Scientist: The target is coenzyme PQQ synthesis protein D from Thermoanaerobacterium, and the binder is a nanobody.

Target sequence: MRYKKNNYVFIRKENDEEYLLYNSKKNETLLMNDIGYIIFEFAIKYENLDDIIYNVCKFTGDDIDSAKYTIKNFIDELIDKEIIIKVEKYE

Starting nanobody: EVQLQASGGGFVQPGGSLRLSCAASGASSDTSTMGWFRQAPGKEREFVSAINIGPLKGHYYADSVKGRFTISRDNSKNTVYLQMNSLRAEDTATYYCAWWDSFFLSIQPRYWGQGTQVTVSS

Backbone model:
Amino acid sequence: MRYKKNNYVFIRKENDEEYLLYNSKKNETLLMNDIGYIIFEFAIKYENLDDIIYNVCKFTGDDIDSAKYTIKNFIDELIDKEIIIKVEKYE
Amino acid sequence: EVQLQASGGGFVQPGGSLRLSCAASGASSDTSTMGWFRQAPGKEREFVSAINIGPLKGHYYADSVKGRFTISRDNSKNTVYLQMNSLRAEDTATYYCAWWDSFFLSIQPRYWGQGTQVTVSS
Repeated sequence: MRYKKNNYVFIRKENDEEYLLYNSKKNETLLMNDIGYIIFEFAIKYENLDDIIYNVCKFTGDDIDSAKYTIKNFIDELIDKEIIIKVEKYE
Repeated sequence: EVQLQASGGGFVQPGGSLRLSCAASGASSDTSTMGWFRQAPGKEREFVSAINIGPLKGHYYADSVKGRFTISRDNSKNTVYLQMNSLRAEDTATYYCAWWDSFFLSIQPRYWGQGTQVTVSS
């Protein structure tokens, strides 16, 4: 399952640990920590959930079996908040 | 429901150290974050520090405490510690433990502990 950034979402780095996220369609501003940002960036970069999890854990140095549900749960939150959108693979 | 039990406050001279503890019970979220806010008399409650308590590592500090305070967790417990070194008079406040179920820091903490008083005075 591939994801892409919602076109109405804009992200600005505030410092090394914090990212400001504005959803212009919802008129909603959120502050995301650096771990949340890494999960977001890899979610829109890789082609399926397994690759997303693998690469997040490779980057953070976490064990895959320990972190996979945490990563999946945050991806679900990103979808819920309309920050990322599911994309079908047969385009 | 999550319950937070904070302890470790006290009276200390400038330059001294204190260690706060916060134990969580009832927490069940994989994306949980715990941390500390403080409130001095007549001032608004302000962020101090936060740490991710799930498998993914991350810790965060307000600029006013960077280099002096260290947040940590006990991996075998739902307990977070704030080591406060080089304390100053302006660190005097009631310190509140807080809990979030997200990696978004802008979300109001879902649960708060009762405050513990830290007083830094000569």

What is the site like?

Colleague: It combines a largely hydrophobic helical surface, including target Ile35, Thr70 and Phe74, with a strand around target Leu31. The nanobody approaches with all three CDR loops and framework Tyr60. Numbering runs sequentially along each chain, not by an antibody scheme. All structures and outcomes here are computed predictions, not measurements.

Scientist: Each mutant is compared with the parent sequence, the best nanobody so far. What happens with Leu56 to Asn and Phe103 to His?

Colleague: The pair is predicted to weaken binding greatly, and no reliable pose emerges. Leu56 in CDR2 and Phe103 in CDR3 both lie against target Ile35 and Thr70, with Phe103 also reaching Ile39 and Phe74. Polar replacements probably suit that surface poorly, though their effects cannot be separated.

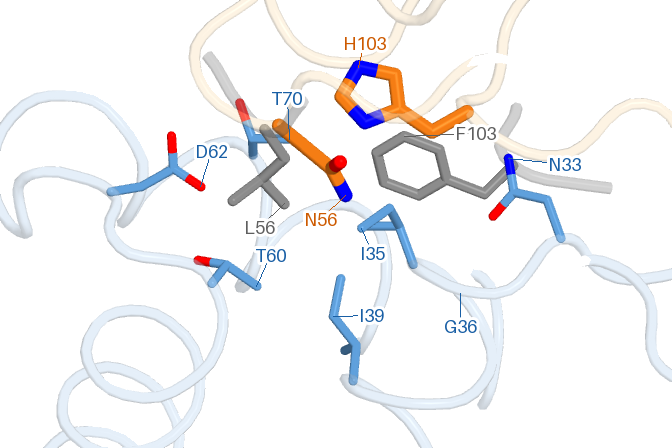
Leu56 to Asn and Phe103 to His are overlaid on the parent pose near target Ile35, Ile39 and Thr70, with old side chains gray, new ones orange and target residues blue. The close-ups each come from a single predicted structure, whose polar contacts are dashed; the text goes by what most predictions agree on, which may be fewer bonds.

Scientist: What about Asp30 to Ser with Leu105 to Ser?

Colleague: Predicted binding is much weaker, with the placement uncertain. Asp30 in CDR1 hydrogen-bonds to target Asn73, while Leu105 in CDR3 rests against target Glu18, Leu31 and Asn33. Serine may be too short for either job.

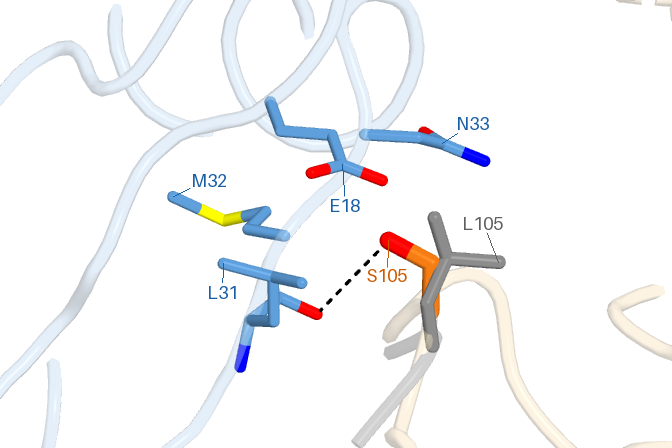
Leu105 to Ser is shown beside target Glu18, Leu31 and Asn33.

Scientist: And Phe103 to Ile alone?

Colleague: That is predicted to strengthen binding, so it enters the parent sequence. Isoleucine keeps only the contact with target Phe74, giving up the ring's wider packing and the backbone hydrogen bonds to target Asn33. Binder Asn52 gains a hydrogen bond to Asn33 as binder Tyr60 loses one. These contacts do not readily explain the improvement.

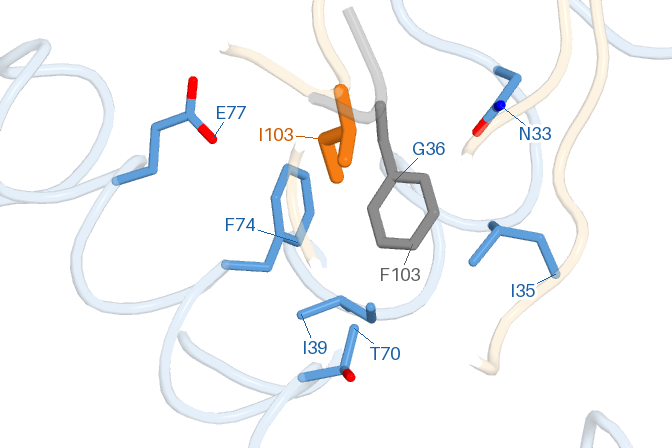
Phe103 to Ile is shown among target Asn33, Ile35, Thr70 and Phe74.

Scientist: How do Phe104 to Leu and Leu105 to Ile fare?

Colleague: Together they are predicted to strengthen binding greatly, and both carry forward. Leu104 stays against target Leu30, Met32 and Phe74 but lacks the ring's reach to Glu77, Leu78, Lys81 and Ile83. Ile105 preserves the packing and backbone hydrogen bond with target Leu31, and binder Thr31 now meets target Phe74. The loop may seat more comfortably, but neither change can take the credit alone.

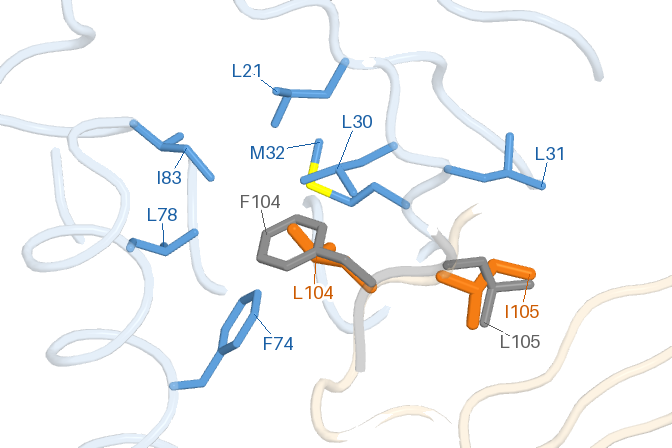
Phe104 to Leu and Leu105 to Ile appear with target Leu30, Leu31, Met32 and Phe74.

Scientist: What does Ile103 to Phe do alongside Ile105 to Arg?

Colleague: This mutant is expected to weaken binding sharply. Yet Phe103 recovers its broad packing and a backbone hydrogen bond with target Asn33, while Arg105 holds on to target Leu31 and adds a salt bridge to Glu18. A few contacts vanish elsewhere, including binder His59's hydrogen bond to target Glu17, but the cause is unclear. A richer-looking interface need not fare better.

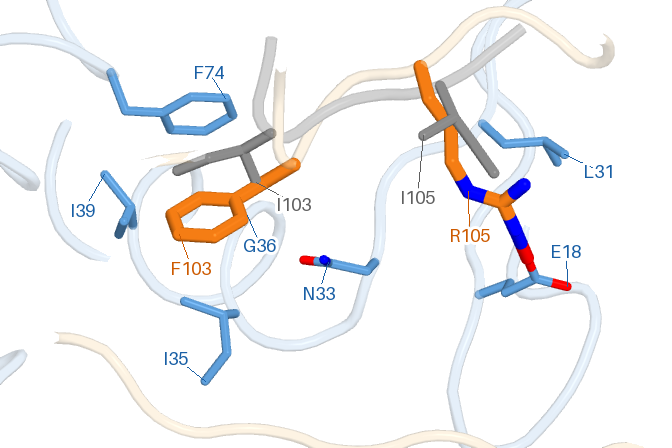
Ile103 to Phe and Ile105 to Arg appear with target Glu18, Leu31, Asn33 and Phe74.

Scientist: Suppose the changes are Leu56 to Ile and Leu104 to Val?

Colleague: Modelled binding weakens substantially. Ile56 keeps target Ile35, Thr70 and Ile71 but loses Asp62, while Val104 touches the same residues as leucine. CDR1 also loses a hydrogen bond to target Thr70 and its contact with Phe74. Both replacements branch nearer the backbone, which might spoil the fit at either position.

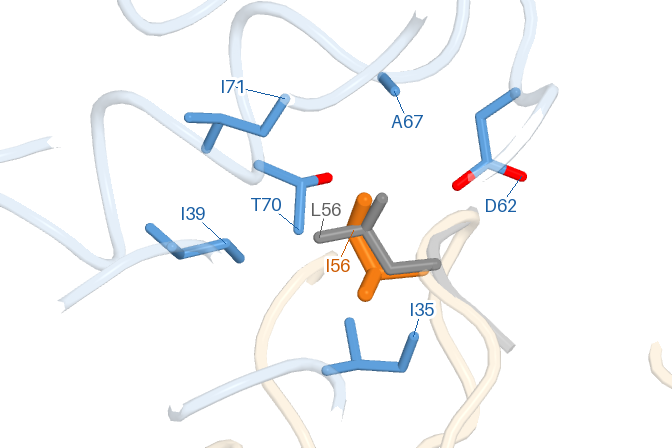
Leu56 to Ile is drawn with target Ile35, Asp62, Thr70 and Ile71.

Scientist: And Leu56 to Val with Leu104 to Trp?

Colleague: These are predicted to weaken binding greatly, leaving no dependable pose. Valine may fall short of the target helices that Leu56 reaches, and tryptophan may crowd the space by target Met32 and Phe74.

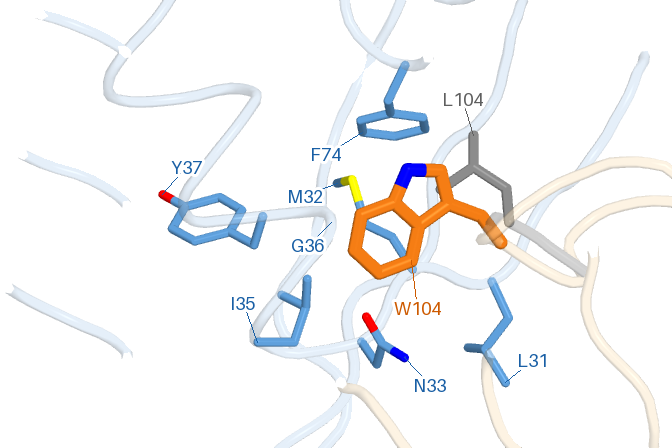
Leu104 to Trp is laid onto the parent pose near target Met32, Asn33 and Phe74.

Scientist: What comes of Asp101 to Tyr?

Colleague: Binding is predicted to be far weaker. Either side chain at this CDR3 position only grazes target Glu77, so the contacts offer no explanation. Aspartate might instead support the loop's shape.

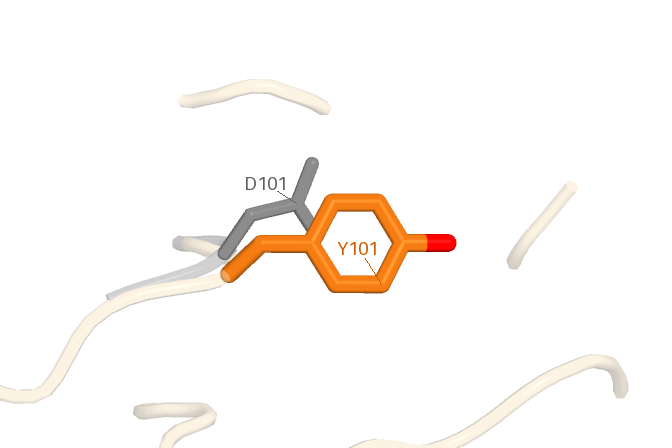
Asp101 to Tyr is shown with no target residue near enough to draw.

Scientist: How about Asp30 to Asn with Gly58 to Asn?

Colleague: The prediction is a large loss of binding, without a settled pose. In the parent sequence, Asp30 hydrogen-bonds to target Thr70, and Gly58 in CDR2 just brushes target Asn33 and Ile35. Removing the charge could matter, as could adding a side chain where the loop has none.

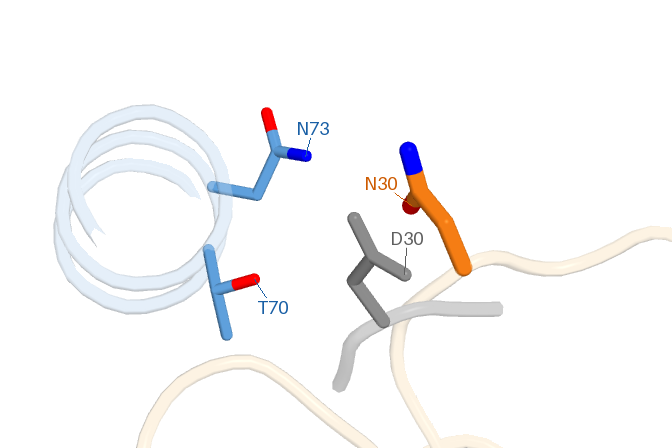
Asp30 to Asn is superimposed on the parent pose beside target Thr70 and Asn73.

Scientist: What about Pro55 to Leu with Ile105 to Met?

Colleague: They weaken predicted binding severely, and the mutant cannot be placed reliably. Pro55 in CDR2 sits against target Ser66, Ala67 and Thr70, while Ile105 lies along target Leu31. Both replacements are more flexible and may hold those shapes less well.

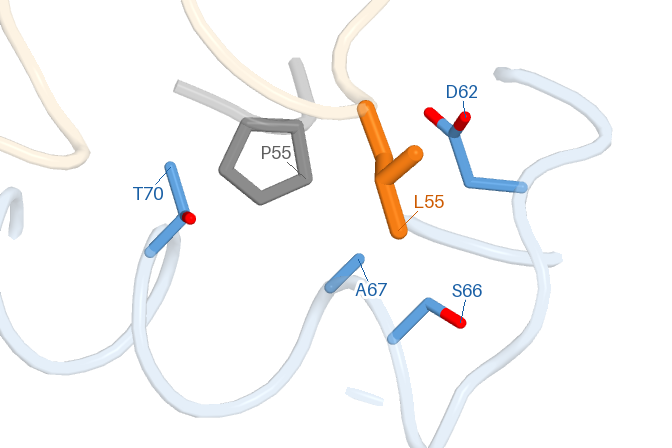
Pro55 to Leu is shown against target Ser66, Ala67 and Thr70.

Scientist: What happens with Ser102 to Gly and Ile103 to Phe?

Colleague: This pair is predicted to strengthen binding, and both join the parent sequence. Ser102's hydrogen bond to target Glu77 disappears, but the backbones of binder Phe103 and Leu104 now bond to that glutamate. Phe103 touches target Thr70 as well as Phe74, and Leu104 adds packing against target Leu21 and Glu77, although CDR1 loses some contact. Glycine may let the loop turn its backbone amides toward the carboxylate, but its contribution is not isolated.

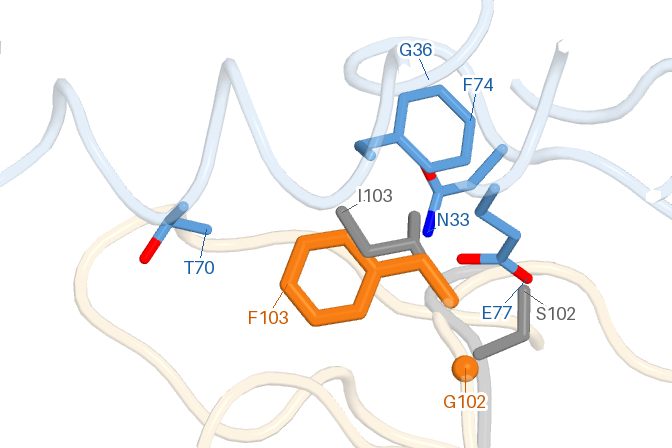
Ser102 to Gly and Ile103 to Phe appear with target Thr70, Phe74 and Glu77.

Scientist: And Ile105 to Arg with Ser106 to Arg?

Colleague: A steep fall in binding is predicted, with no trustworthy pose. Ile105 pairs with target Leu31, while Ser106 only skims target Thr29 and Leu30. Two long, charged neighbours may be hard to accommodate along this partly hydrophobic strand.

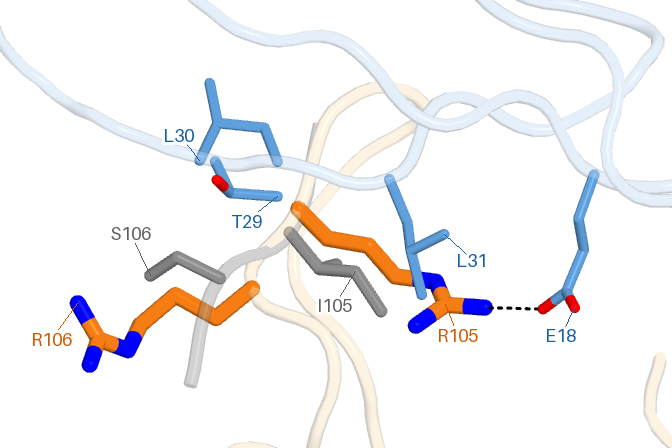
Ile105 to Arg and Ser106 to Arg are drawn beside target Glu18, Thr29, Leu30 and Leu31.

Scientist: How does Asn52 to Asp with Ser106 to Tyr turn out?

Colleague: It is predicted to weaken binding greatly, and its geometry is uncertain. Asn52 in CDR2 hydrogen-bonds to target Asn33, and aspartate's side chain could no longer act as a donor. Tyrosine might also be too bulky beside the target strand.

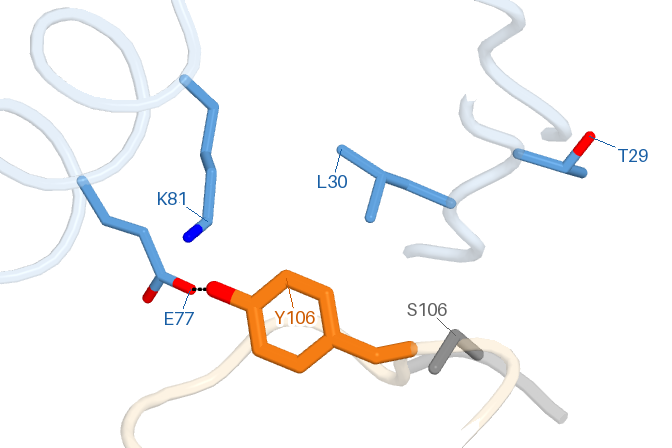
Ser106 to Tyr is shown near target Thr29, Leu30, Glu77 and Lys81.

Scientist: What does Ile105 to Thr do by itself?

Colleague: Computed binding becomes much weaker. Threonine keeps the backbone hydrogen bond to target Leu31 but no longer packs against it. Binder Asn52 and Tyr60 also lose hydrogen bonds to that strand, despite new contacts near the target helices. Since threonine branches like isoleucine but is smaller and polar, hydrophobic contact seems to matter beyond the backbone pairing.

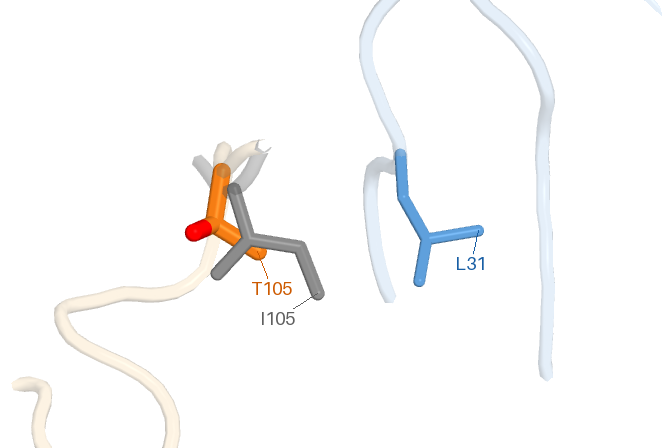
Ile105 to Thr is shown beside target Leu31.

Scientist: And Ile105 to Trp?

Colleague: Tryptophan is predicted to weaken binding drastically. No clear pose remains to show whether the pairing with target Leu31 survives. Hydrophobicity alone appears insufficient, perhaps because the large ring cannot fit while the backbones stay together.

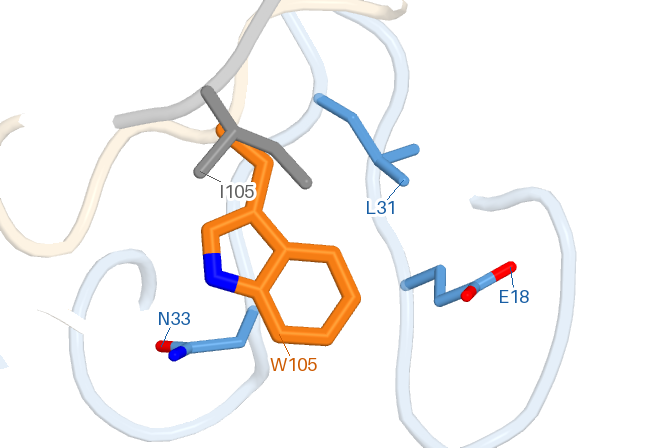
Ile105 to Trp is drawn with target Glu18, Leu31 and Asn33.

Scientist: What about Leu56 to Gln?

Colleague: Expected binding drops sharply, and the placement is unresolved. Leucine contacts target Ile35, Asp62 and Thr70. Burying an amide there would probably cost hydrogen bonds to water without adequate replacements.

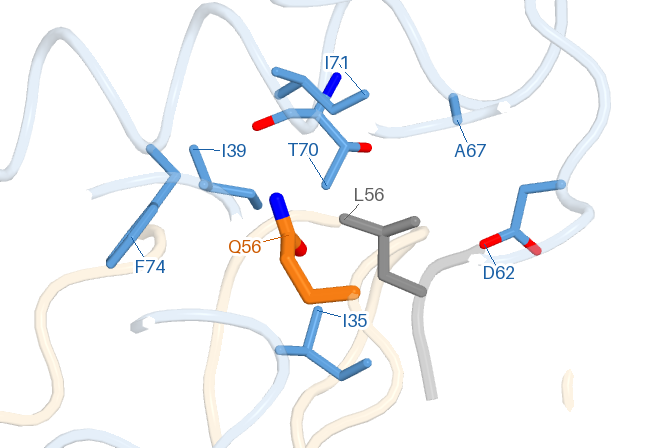
Leu56 to Gln is overlaid on the parent pose among target Ile35, Asp62, Thr70 and Ile71.

Scientist: How does Pro55 to Arg fare?

Colleague: It is predicted to weaken binding by a wide margin. Arginine retains target Ser66 but loses proline's contacts with Ala67 and Thr70. The compact ring seems to suit this helix face better than a long, charged chain.

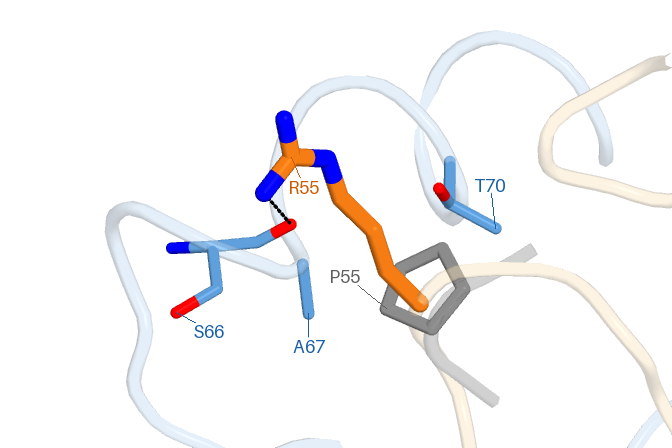
Pro55 to Arg appears against target Ser66, Ala67 and Thr70.

Scientist: And Thr33 to Ala with Pro55 to Leu?

Colleague: Far weaker binding is predicted, with no convincing pose. Binder Thr33 in CDR1 has no consistent target contact, so disturbing proline's fit against the target helix is the simpler explanation. An indirect effect of alanine remains possible.

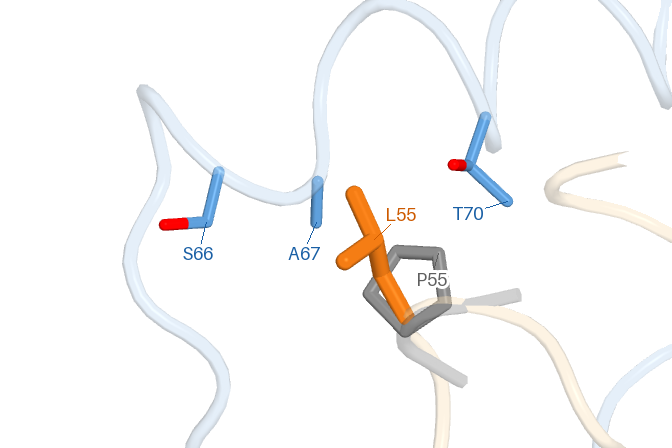
Pro55 to Leu is drawn beside target Ser66, Ala67 and Thr70.

Scientist: Which design comes out best overall?

Colleague: The one carrying Ser102 to Gly, Phe104 to Leu and Leu105 to Ile, with position 103 back at phenylalanine. It is predicted to bind far more strongly than the starting nanobody, and its interface is modelled with confidence.

Final nanobody: EVQLQASGGGFVQPGGSLRLSCAASGASSDTSTMGWFRQAPGKEREFVSAINIGPLKGHYYADSVKGRFTISRDNSKNTVYLQMNSLRAEDTATYYCAWWDGFLISIQPRYWGQGTQVTVSS

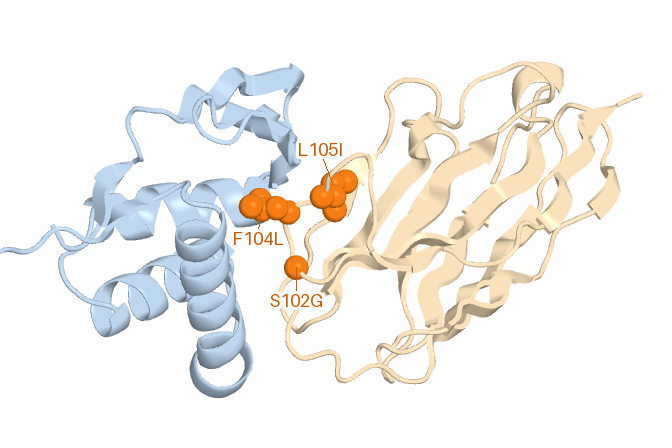
The final complex shows the target in pale blue and the binder in pale orange, with side chains that differ from the start as orange spheres.

Scientist: So what does this target want from a binder?

Colleague: The predictions favor closely fitted hydrophobic side chains supported by backbone hydrogen bonds. In CDR3, that means Phe103 against target Thr70 and Phe74, Leu104 among target Leu21, Leu30, Met32 and Phe74, and Ile105 paired with target Leu31. Position 103 seems to depend on its surroundings: isoleucine is preferred in the starting loop, while phenylalanine does well alongside Gly102, where the backbone engages target Glu77.

In CDR2, they favor compact Pro55 and nonpolar Leu56 against the target helices, while binder Asn52 and Tyr60 hydrogen-bond to the target strand. Binder Asp101 is preferred to tyrosine despite making little contact.

They disfavor polar or charged replacements at binder positions 55, 56 and 105, and a bulky ring at 105 and possibly 104. Even swaps between similar hydrophobic residues can be costly, and an added salt bridge or broader packing is no guarantee of stronger predicted binding.